The target was a DUF1830 domain-containing protein from Microcystis.

Target sequence: MSKATVNQAIINCVYVNRTEKTAILKIDFMGQWLERVVEPGEDFCFKAPEGGHLDIFTYEMAAMILEHRIPCRELAI

Starting minibinder sequence: GEPISFNRFYNYSLRAENGALLSMEPSERIRRLERIYERLAARRITAADADAIMAAPGGERAFRALLEELAQ

In silico complex, binder last:
Amino acid sequence: MSKATVNQAIINCVYVNRTEKTAILKIDFMGQWLERVVEPGEDFCFKAPEGGHLDIFTYEMAAMILEHRIPCRELAI
Amino acid sequence: GEPISFNRFYNYSLRAENGALLSMEPSERIRRLERIYERLAARRITAADADAIMAAPGGERAFRALLEELAQ
């Protein structure tokens, strides 16, 4: 039997890092997660299902801390 | 109303832009749009206002005109 797949529209997203911290982005895309480092003053383009979320981590004293969880719809172009 | 987030403003600006933004280094583009964003906030333009502009026919042209006005 085929695995059930959630069919959502794929949206184009841009994240902009206006902070002074390195951001570690984690994106759950179609059952796989992707990780990307975005430095201060950079942006990053990615595709996501419209119901997806972007998790943003930074380092605090060698620990990775979840700073923000953003619905990808908020980042759509 | 809720203020528009910088990221949503940035993304609308990329959709509306006329090439000049994309020719800049990302850090310069971010700094330029931060200055315009401050003026947008001072005029109390909300997320709903920006969404309404972008949803209308010709919304990208209207949003670009707003960017140009605030950039002066």
């Amino acid at each position: 039997m085929s695995k059930a797949t959630v069919n959502q529209a794929i949206i184009n997203c841009v994240y902009v890092n206006r902070t002074e911290k390195t951001a570690i982005l984690k994106i759950d895309f179609m059952g796989q997660w992707l990780e990307r480092v975005v430095e201060p003053g950079e942006d990053f383009c990615f595709k996501a299902p419209e119901g997806g979320h972007l998790d943003i981590f930074t380092y605090e004293m060698a620990a990775m801390i979840l700073e923000h969880r953003i619905p990808c719809r908020e980042l759509a172009i | 109303g809720e203020p528009i987030s910088f990221n949503r403003f940035y993304n609308y600006s990329l959709r509306a832009e006329n090439g000049a933004l994309l020719s800049m280094e990302p850090s310069e583009r971010i700094r330029r749009l931060e200055r315009i964003y401050e003026r947008l906030a001072a005029r109390r333009i909300t997320a709903a206002d920006a969404d309404a502009i972008m949803a209308a026919p010709g919304g990208e042209r209207a949003f670009r005109a707003l960017l140009e006005e605030l950039a002066q």

All structures and outcomes here were computed rather than measured, so real binding may differ.

## Variant 1

N11S/P26S/E68R in the binder was predicted to be neutral, and the starting design remained the current lead. N11, on helix 1, had hydrogen-bonded to the backbone of target V14 and L75; the shorter serine kept only the L75 bond, while binder R15 gained one to target A76. Position 26 on helix 2 still only grazed the target, and position 68 on helix 4 made no lasting contact.

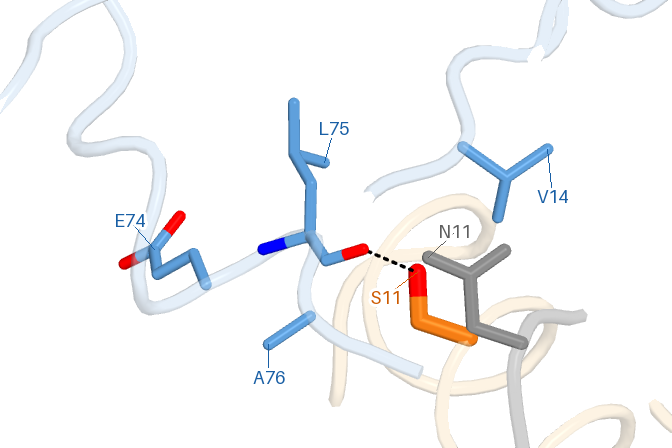
N11S, with the old side chain gray, the new one orange, and target V14, E74, L75 and A76 blue. The close-ups each come from a single predicted structure, whose polar contacts are dashed; the description keeps to bonds found in a majority of the models.

## Variant 2

With L14F/A16F, predicted affinity fell sharply, and the binder could no longer be placed reliably. On helix 1, L14 had rested against target V14, whereas A16 lay outside the interface. A rigid ring at 14 may have crowded that contact, though either mutation could be responsible.

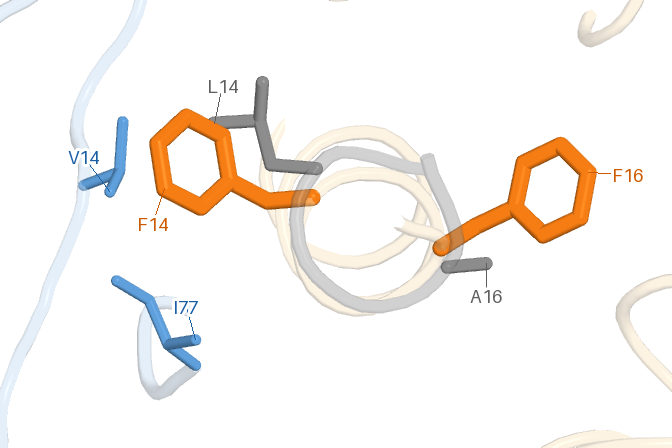
L14F/A16F, shown with target V14 and I77.

## Variant 3

F6Y/S27D was predicted to be strongly deleterious, leaving no well-defined complex. F6 on helix 1 had lain against target V16 and R18, and S27 on helix 2 had brushed target G41. The added hydroxyl may have been hard to accommodate, or the aspartate repelled by nearby target E42.

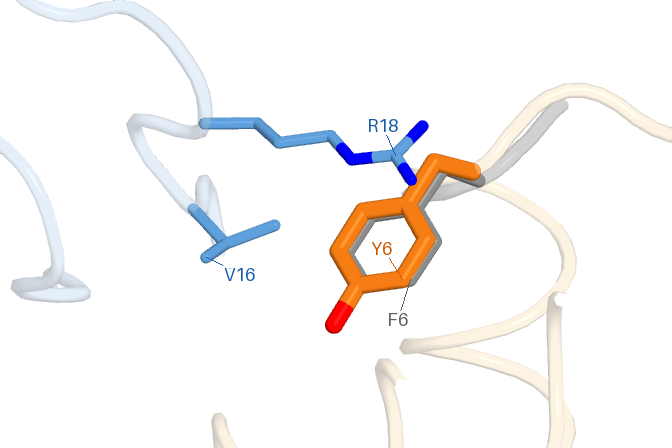
F6Y beside target V16 and R18.

## Variant 4

Predicted affinity dropped steeply for F6N/E34Y, and the docking became uncertain. Both mutations removed a partner of target R18: the F6 ring that packed against it, and the E34 carboxylate that formed a salt bridge from helix 2.

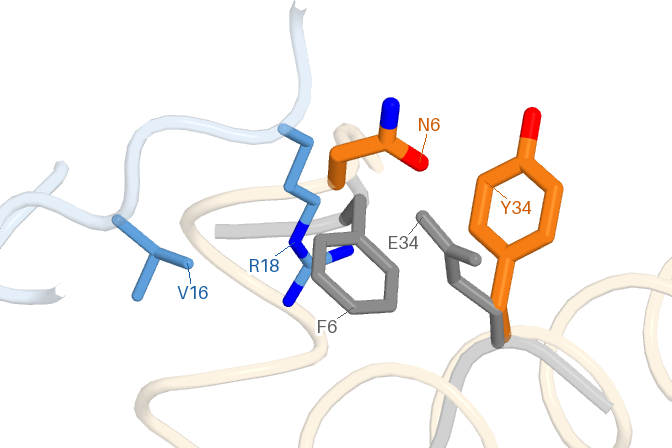
F6N/E34Y with target V16 and R18.

## Variant 5

F6H/R29A also brought a large fall in predicted affinity, with no dependable binding mode. Histidine offered target V16 and R18 a smaller, more polar ring, while alanine on helix 2 could not replace the salt bridge from R29 to target D43.

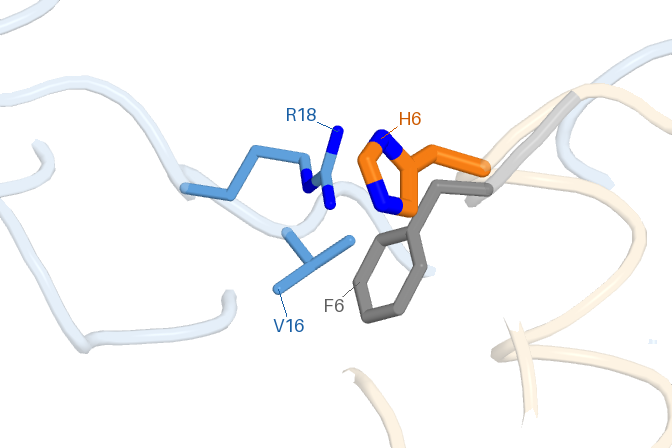
F6H laid onto the current lead's pose, near target V16 and R18.

## Variant 6

Y10S/L14F/R15Y, all on helix 1, was predicted to be highly deleterious. Y10 had covered target V14, V16 and D43 and hydrogen-bonded to that aspartate, while L14 and R15 had touched target V14 and I77, respectively. Losing the tyrosine was plausibly costly, but no reliable complex emerged to show it.

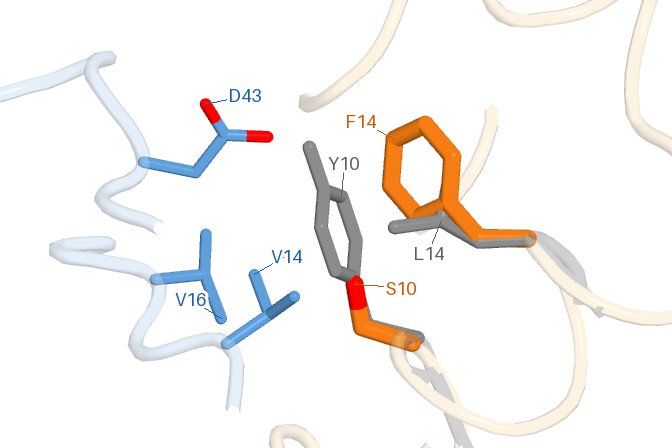
Y10S/L14F superimposed on the current lead's pose, with target V14, V16 and D43.

## Variant 7

N7Y/Y10H lowered predicted affinity. On helix 1, N7 had hydrogen-bonded to the backbone of target V14 and V16; tyrosine kept the surrounding packing and reached target I70, but made neither bond. H10 retained only target V16, losing V14 and D43. The extra bulk at 7 apparently did not compensate.

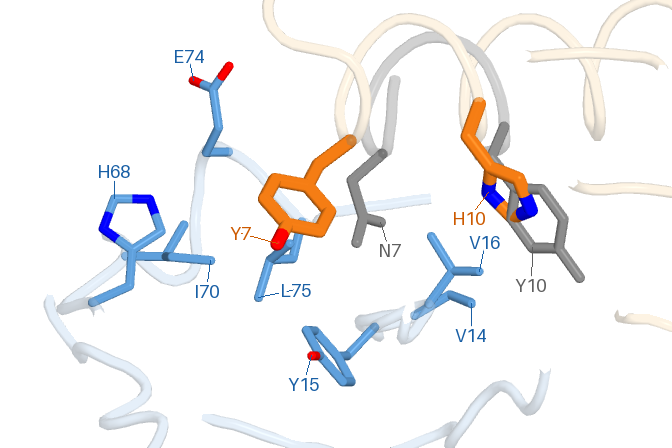
N7Y/Y10H among target V14, Y15, V16, I70 and L75.

## Variant 8

F6D/N11F was predicted to be severely deleterious, and the binder's position was unresolved. Aspartate introduced charge where F6 had covered hydrophobic target V16, and a phenylalanine side chain could not reproduce the hydrogen bonds from N11 to the target backbone.

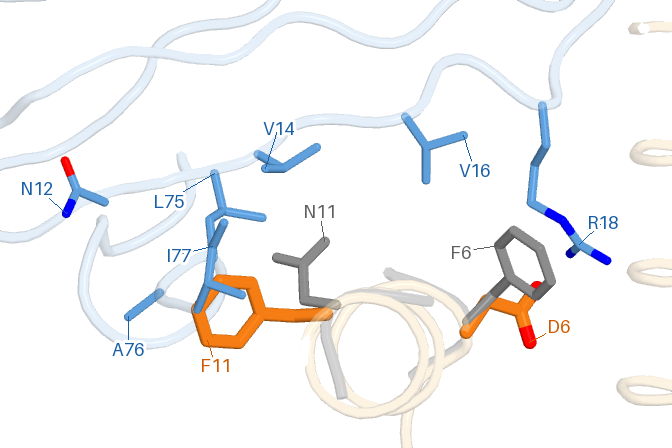
F6D/N11F overlaid on the current lead's pose, with target V14, V16, R18 and L75.

## Variant 9

For N7V/R15I, predicted affinity fell a long way, without a convincing complex. Valine lacks the amide with which N7 had bonded to the target strand, a plausible cause, although branched isoleucine may also have fitted target I77 less well than flexible R15.

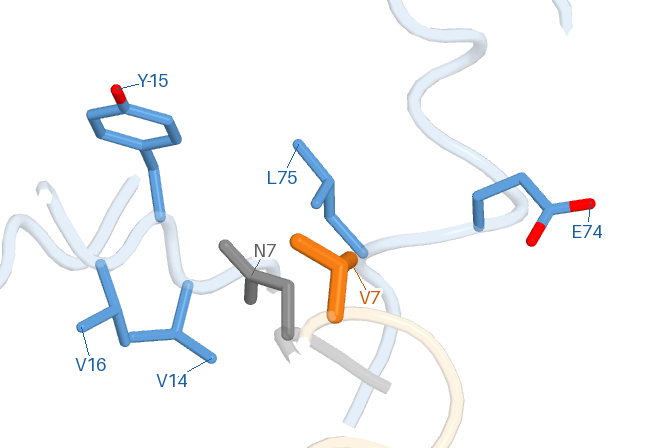
N7V with target V14, Y15, V16 and L75.

## Variant 10

N7Q/I30T was predicted to be beneficial and became the current lead. Q7 preserved the amide, bonding to the backbone of target V16, though no longer V14, and packing against target Y15 and L75. On helix 2, T30 exchanged packing against target E42 for a hydrogen bond to the target G41 backbone. Binder L14 also reached target I77. Either mutation could have supplied the gain.

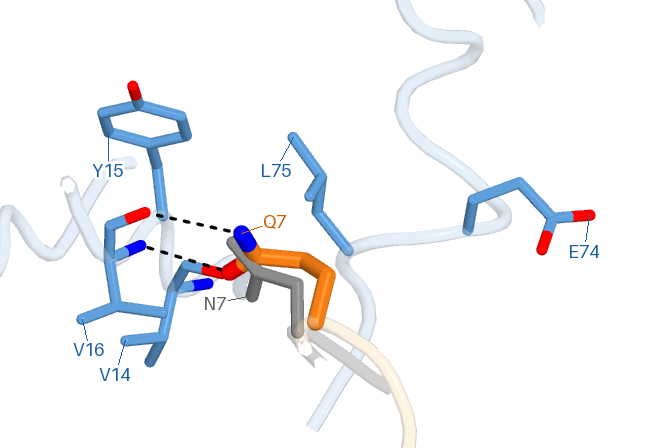
N7Q alongside target V14, Y15, V16 and L75.

## Variant 11

F6K/Q7K/R15K sharply reduced predicted affinity relative to the new lead, leaving the interface undefined. The lysines removed both the ring against target V16 and R18 and the amide bonded to the target strand. The exchange at 15, beside target I77, was chemically milder.

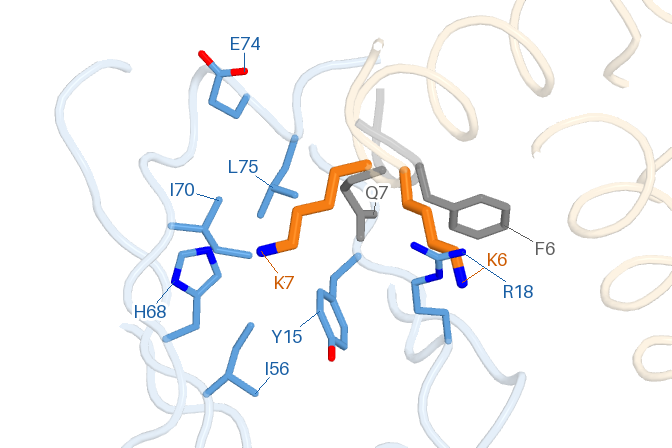
F6K/Q7K laid onto the current lead's pose, near target Y15, R18 and L75.

## Variant 12

N11S/T30V was predicted to be deleterious. S11 kept the backbone hydrogen bond to target L75 but lost that to V14, and V30 still touched target V16 and G41 but had no hydroxyl to bond with G41. No new contact offset these losses, which may explain the decline.

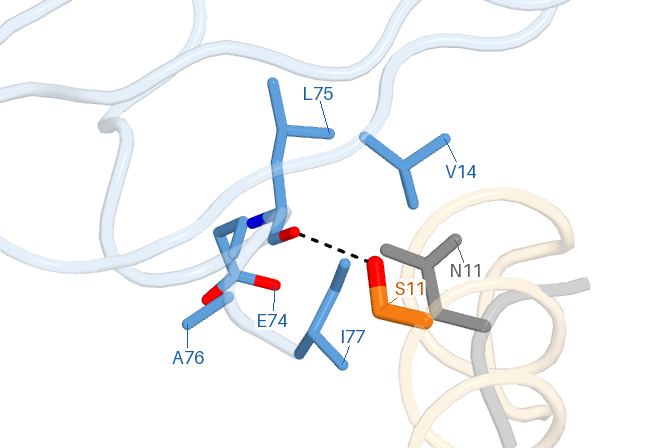
N11S near target V14, L75, A76 and I77.

## Variant 13

With Y10I/T30V, predicted affinity dropped heavily and no trustworthy placement remained. Isoleucine probably could not span target V14, V16 and D43 as Y10 had, and the mutations removed the hydroxyls that had bonded to target D43 and G41.

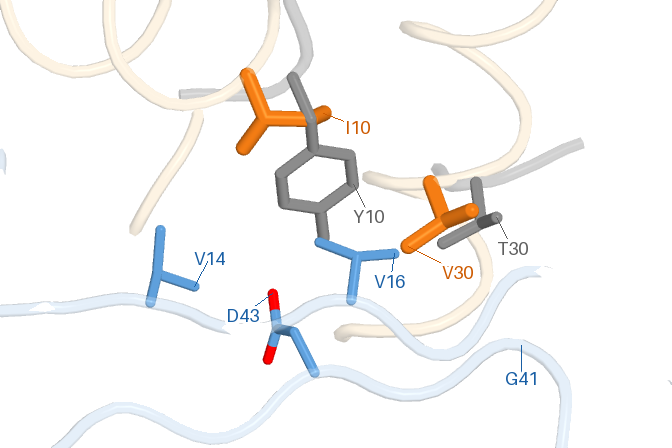
Y10I/T30V with target V14, V16, G41 and D43.

## Variant 14

Predicted affinity fell with S13A/L14I/P26S. I14 held on to target I77 but lost V14, suggesting that leucine's shape bridged the two better. S26 simply lay against target E42, as proline had, and position 13 on helix 1 stayed out of the interface.

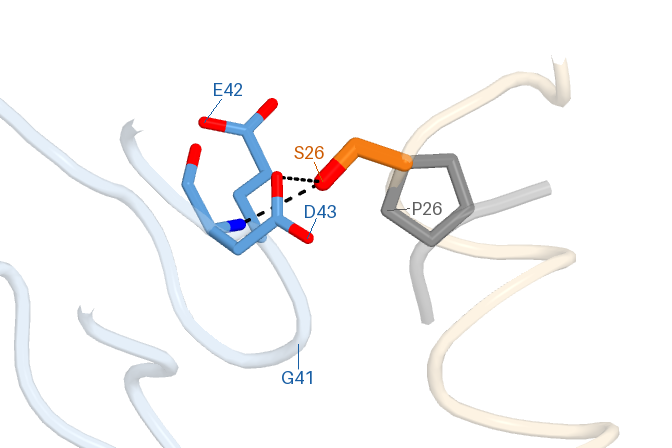
P26S beside target G41, E42 and D43.

## Variant 15

P26S/T30V/E60R raised predicted affinity, and all three mutations were carried forward. Where proline had leaned on target E42, S26 hydrogen-bonded to the backbone and side chain of target D43. V30 gave up the bond to target G41 but extended its packing to E42 and D43. Position 60, on helix 4, had no persistent contact before or after. P26S and T30V had each appeared in variants that were not kept, so their value probably depended on the accompanying mutations.

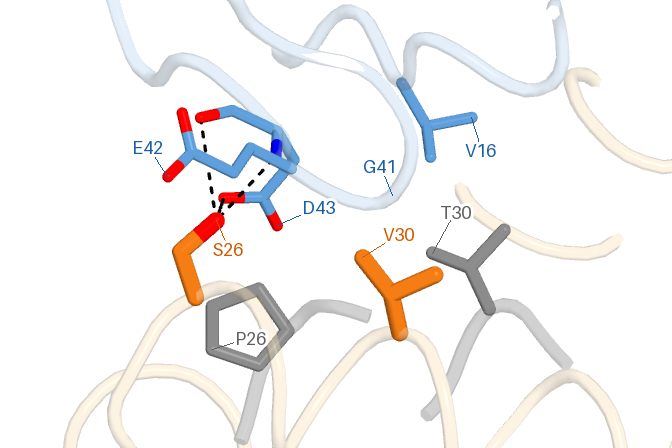
P26S/T30V with target V16, G41, E42 and D43.

## Variant 16

Y10S/L22W/V30Y was predicted to be strongly deleterious, and the binder found no clear seat. Serine removed the broad contact of Y10 with target V14, V16 and D43, while tyrosine may have been too large for the space V30 filled. Loop residue L22 had only skimmed target C45.

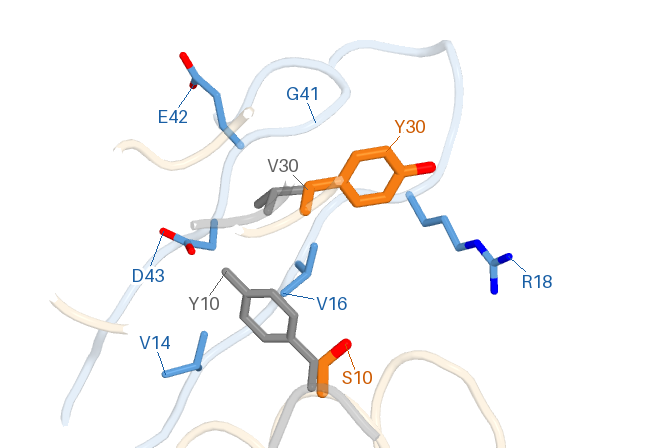
Y10S/V30Y with target V14, V16, G41, E42 and D43.

## Variant 17

A steep fall in predicted affinity followed F6D/Y10L/S27N, with no credible docked arrangement. Both rings over target V16 were gone, as was the Y10 hydroxyl that had bonded to target D43. These losses likely mattered more than changing peripheral S27.

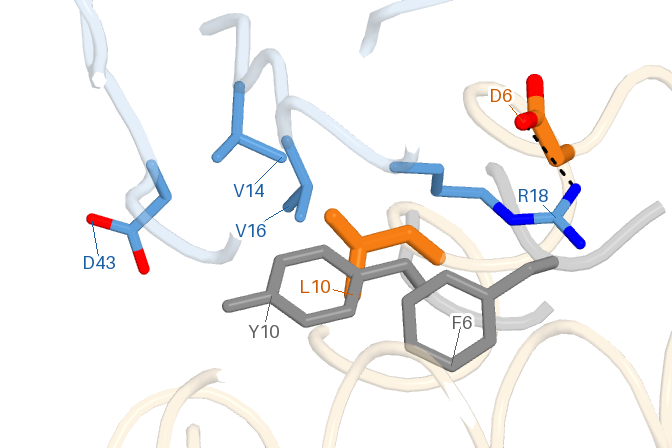
F6D/Y10L with target V14, V16, R18 and D43.

## Variant 18

Q7K/S27N was predicted to be highly deleterious, leaving the binding geometry uncertain. In the current lead, Q7 bonded to the backbone of target V14 and V16. An amide both donates and accepts hydrogen bonds, whereas lysine only donates, which may explain the loss, although a contribution from S27N near target G41 could not be excluded.

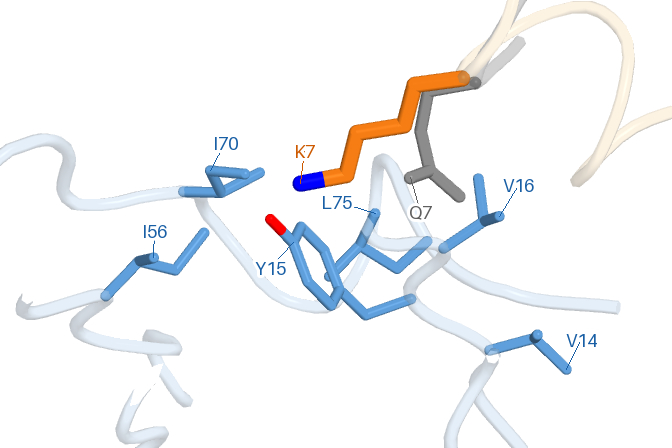
Q7K superimposed on the current lead's pose, with target V14, Y15, V16 and L75.

## Variant 19

With N11S/S27R, predicted affinity rose, and this variant became the current lead. S27 had scarcely reached the target, but R27 formed a salt bridge with target E42, packed against it and hydrogen-bonded to the target P40 backbone. S11 traded contacts with target L75 and I77 for a backbone bond to A76, while binder Q7 and R15 lost their bonds to target V16 and A76, respectively. The arginine seemed the likelier source of the gain, but was never tested alone.

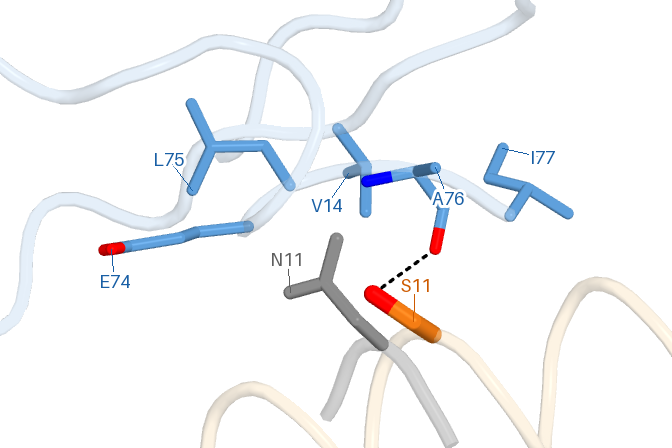
N11S with target V14, L75, A76 and I77.

## What the predictions favored

Variant 19 was the best design overall, carrying N7Q/N11S/P26S/S27R/I30V/E60R, with a confidently modelled interface and predicted affinity far above that of the start.

Final sequence: GEPISFQRFYSYSLRAENGALLSMESRERVRRLERIYERLAARRITAADADAIMAAPGGRRAFRALLEELAQ

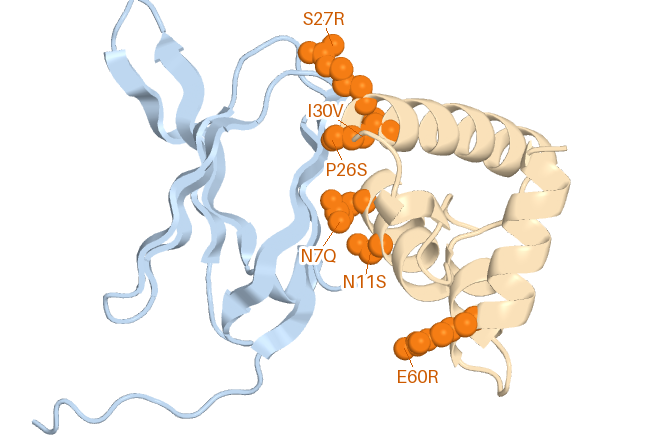
The final complex, with the target pale blue, the binder pale orange and side chains that differ from the start as orange spheres.

Because mutations always came in groups, preferences at single positions were inferred. On binder helix 1, the predictions favored phenylalanine at 6 against target V16 and R18, an amide at 7 to bond with the target strand's backbone, and tyrosine at 10 to cover target V14 and V16 while bonding to D43. Binder L14 bridged target V14 and I77, with binder R15 also against I77, and position 11 accommodated a small hydrogen-bonding residue, serine or asparagine.

On helix 2, they favored polar and charged partners for the target's charges: S26 and R29 for target D43, R27 for target E42, and E34 for target R18, around a compact valine at 30. They argued against replacing binder F6 or Y10, losing the amide at 7, or putting aromatic bulk at 11, 14 or 30.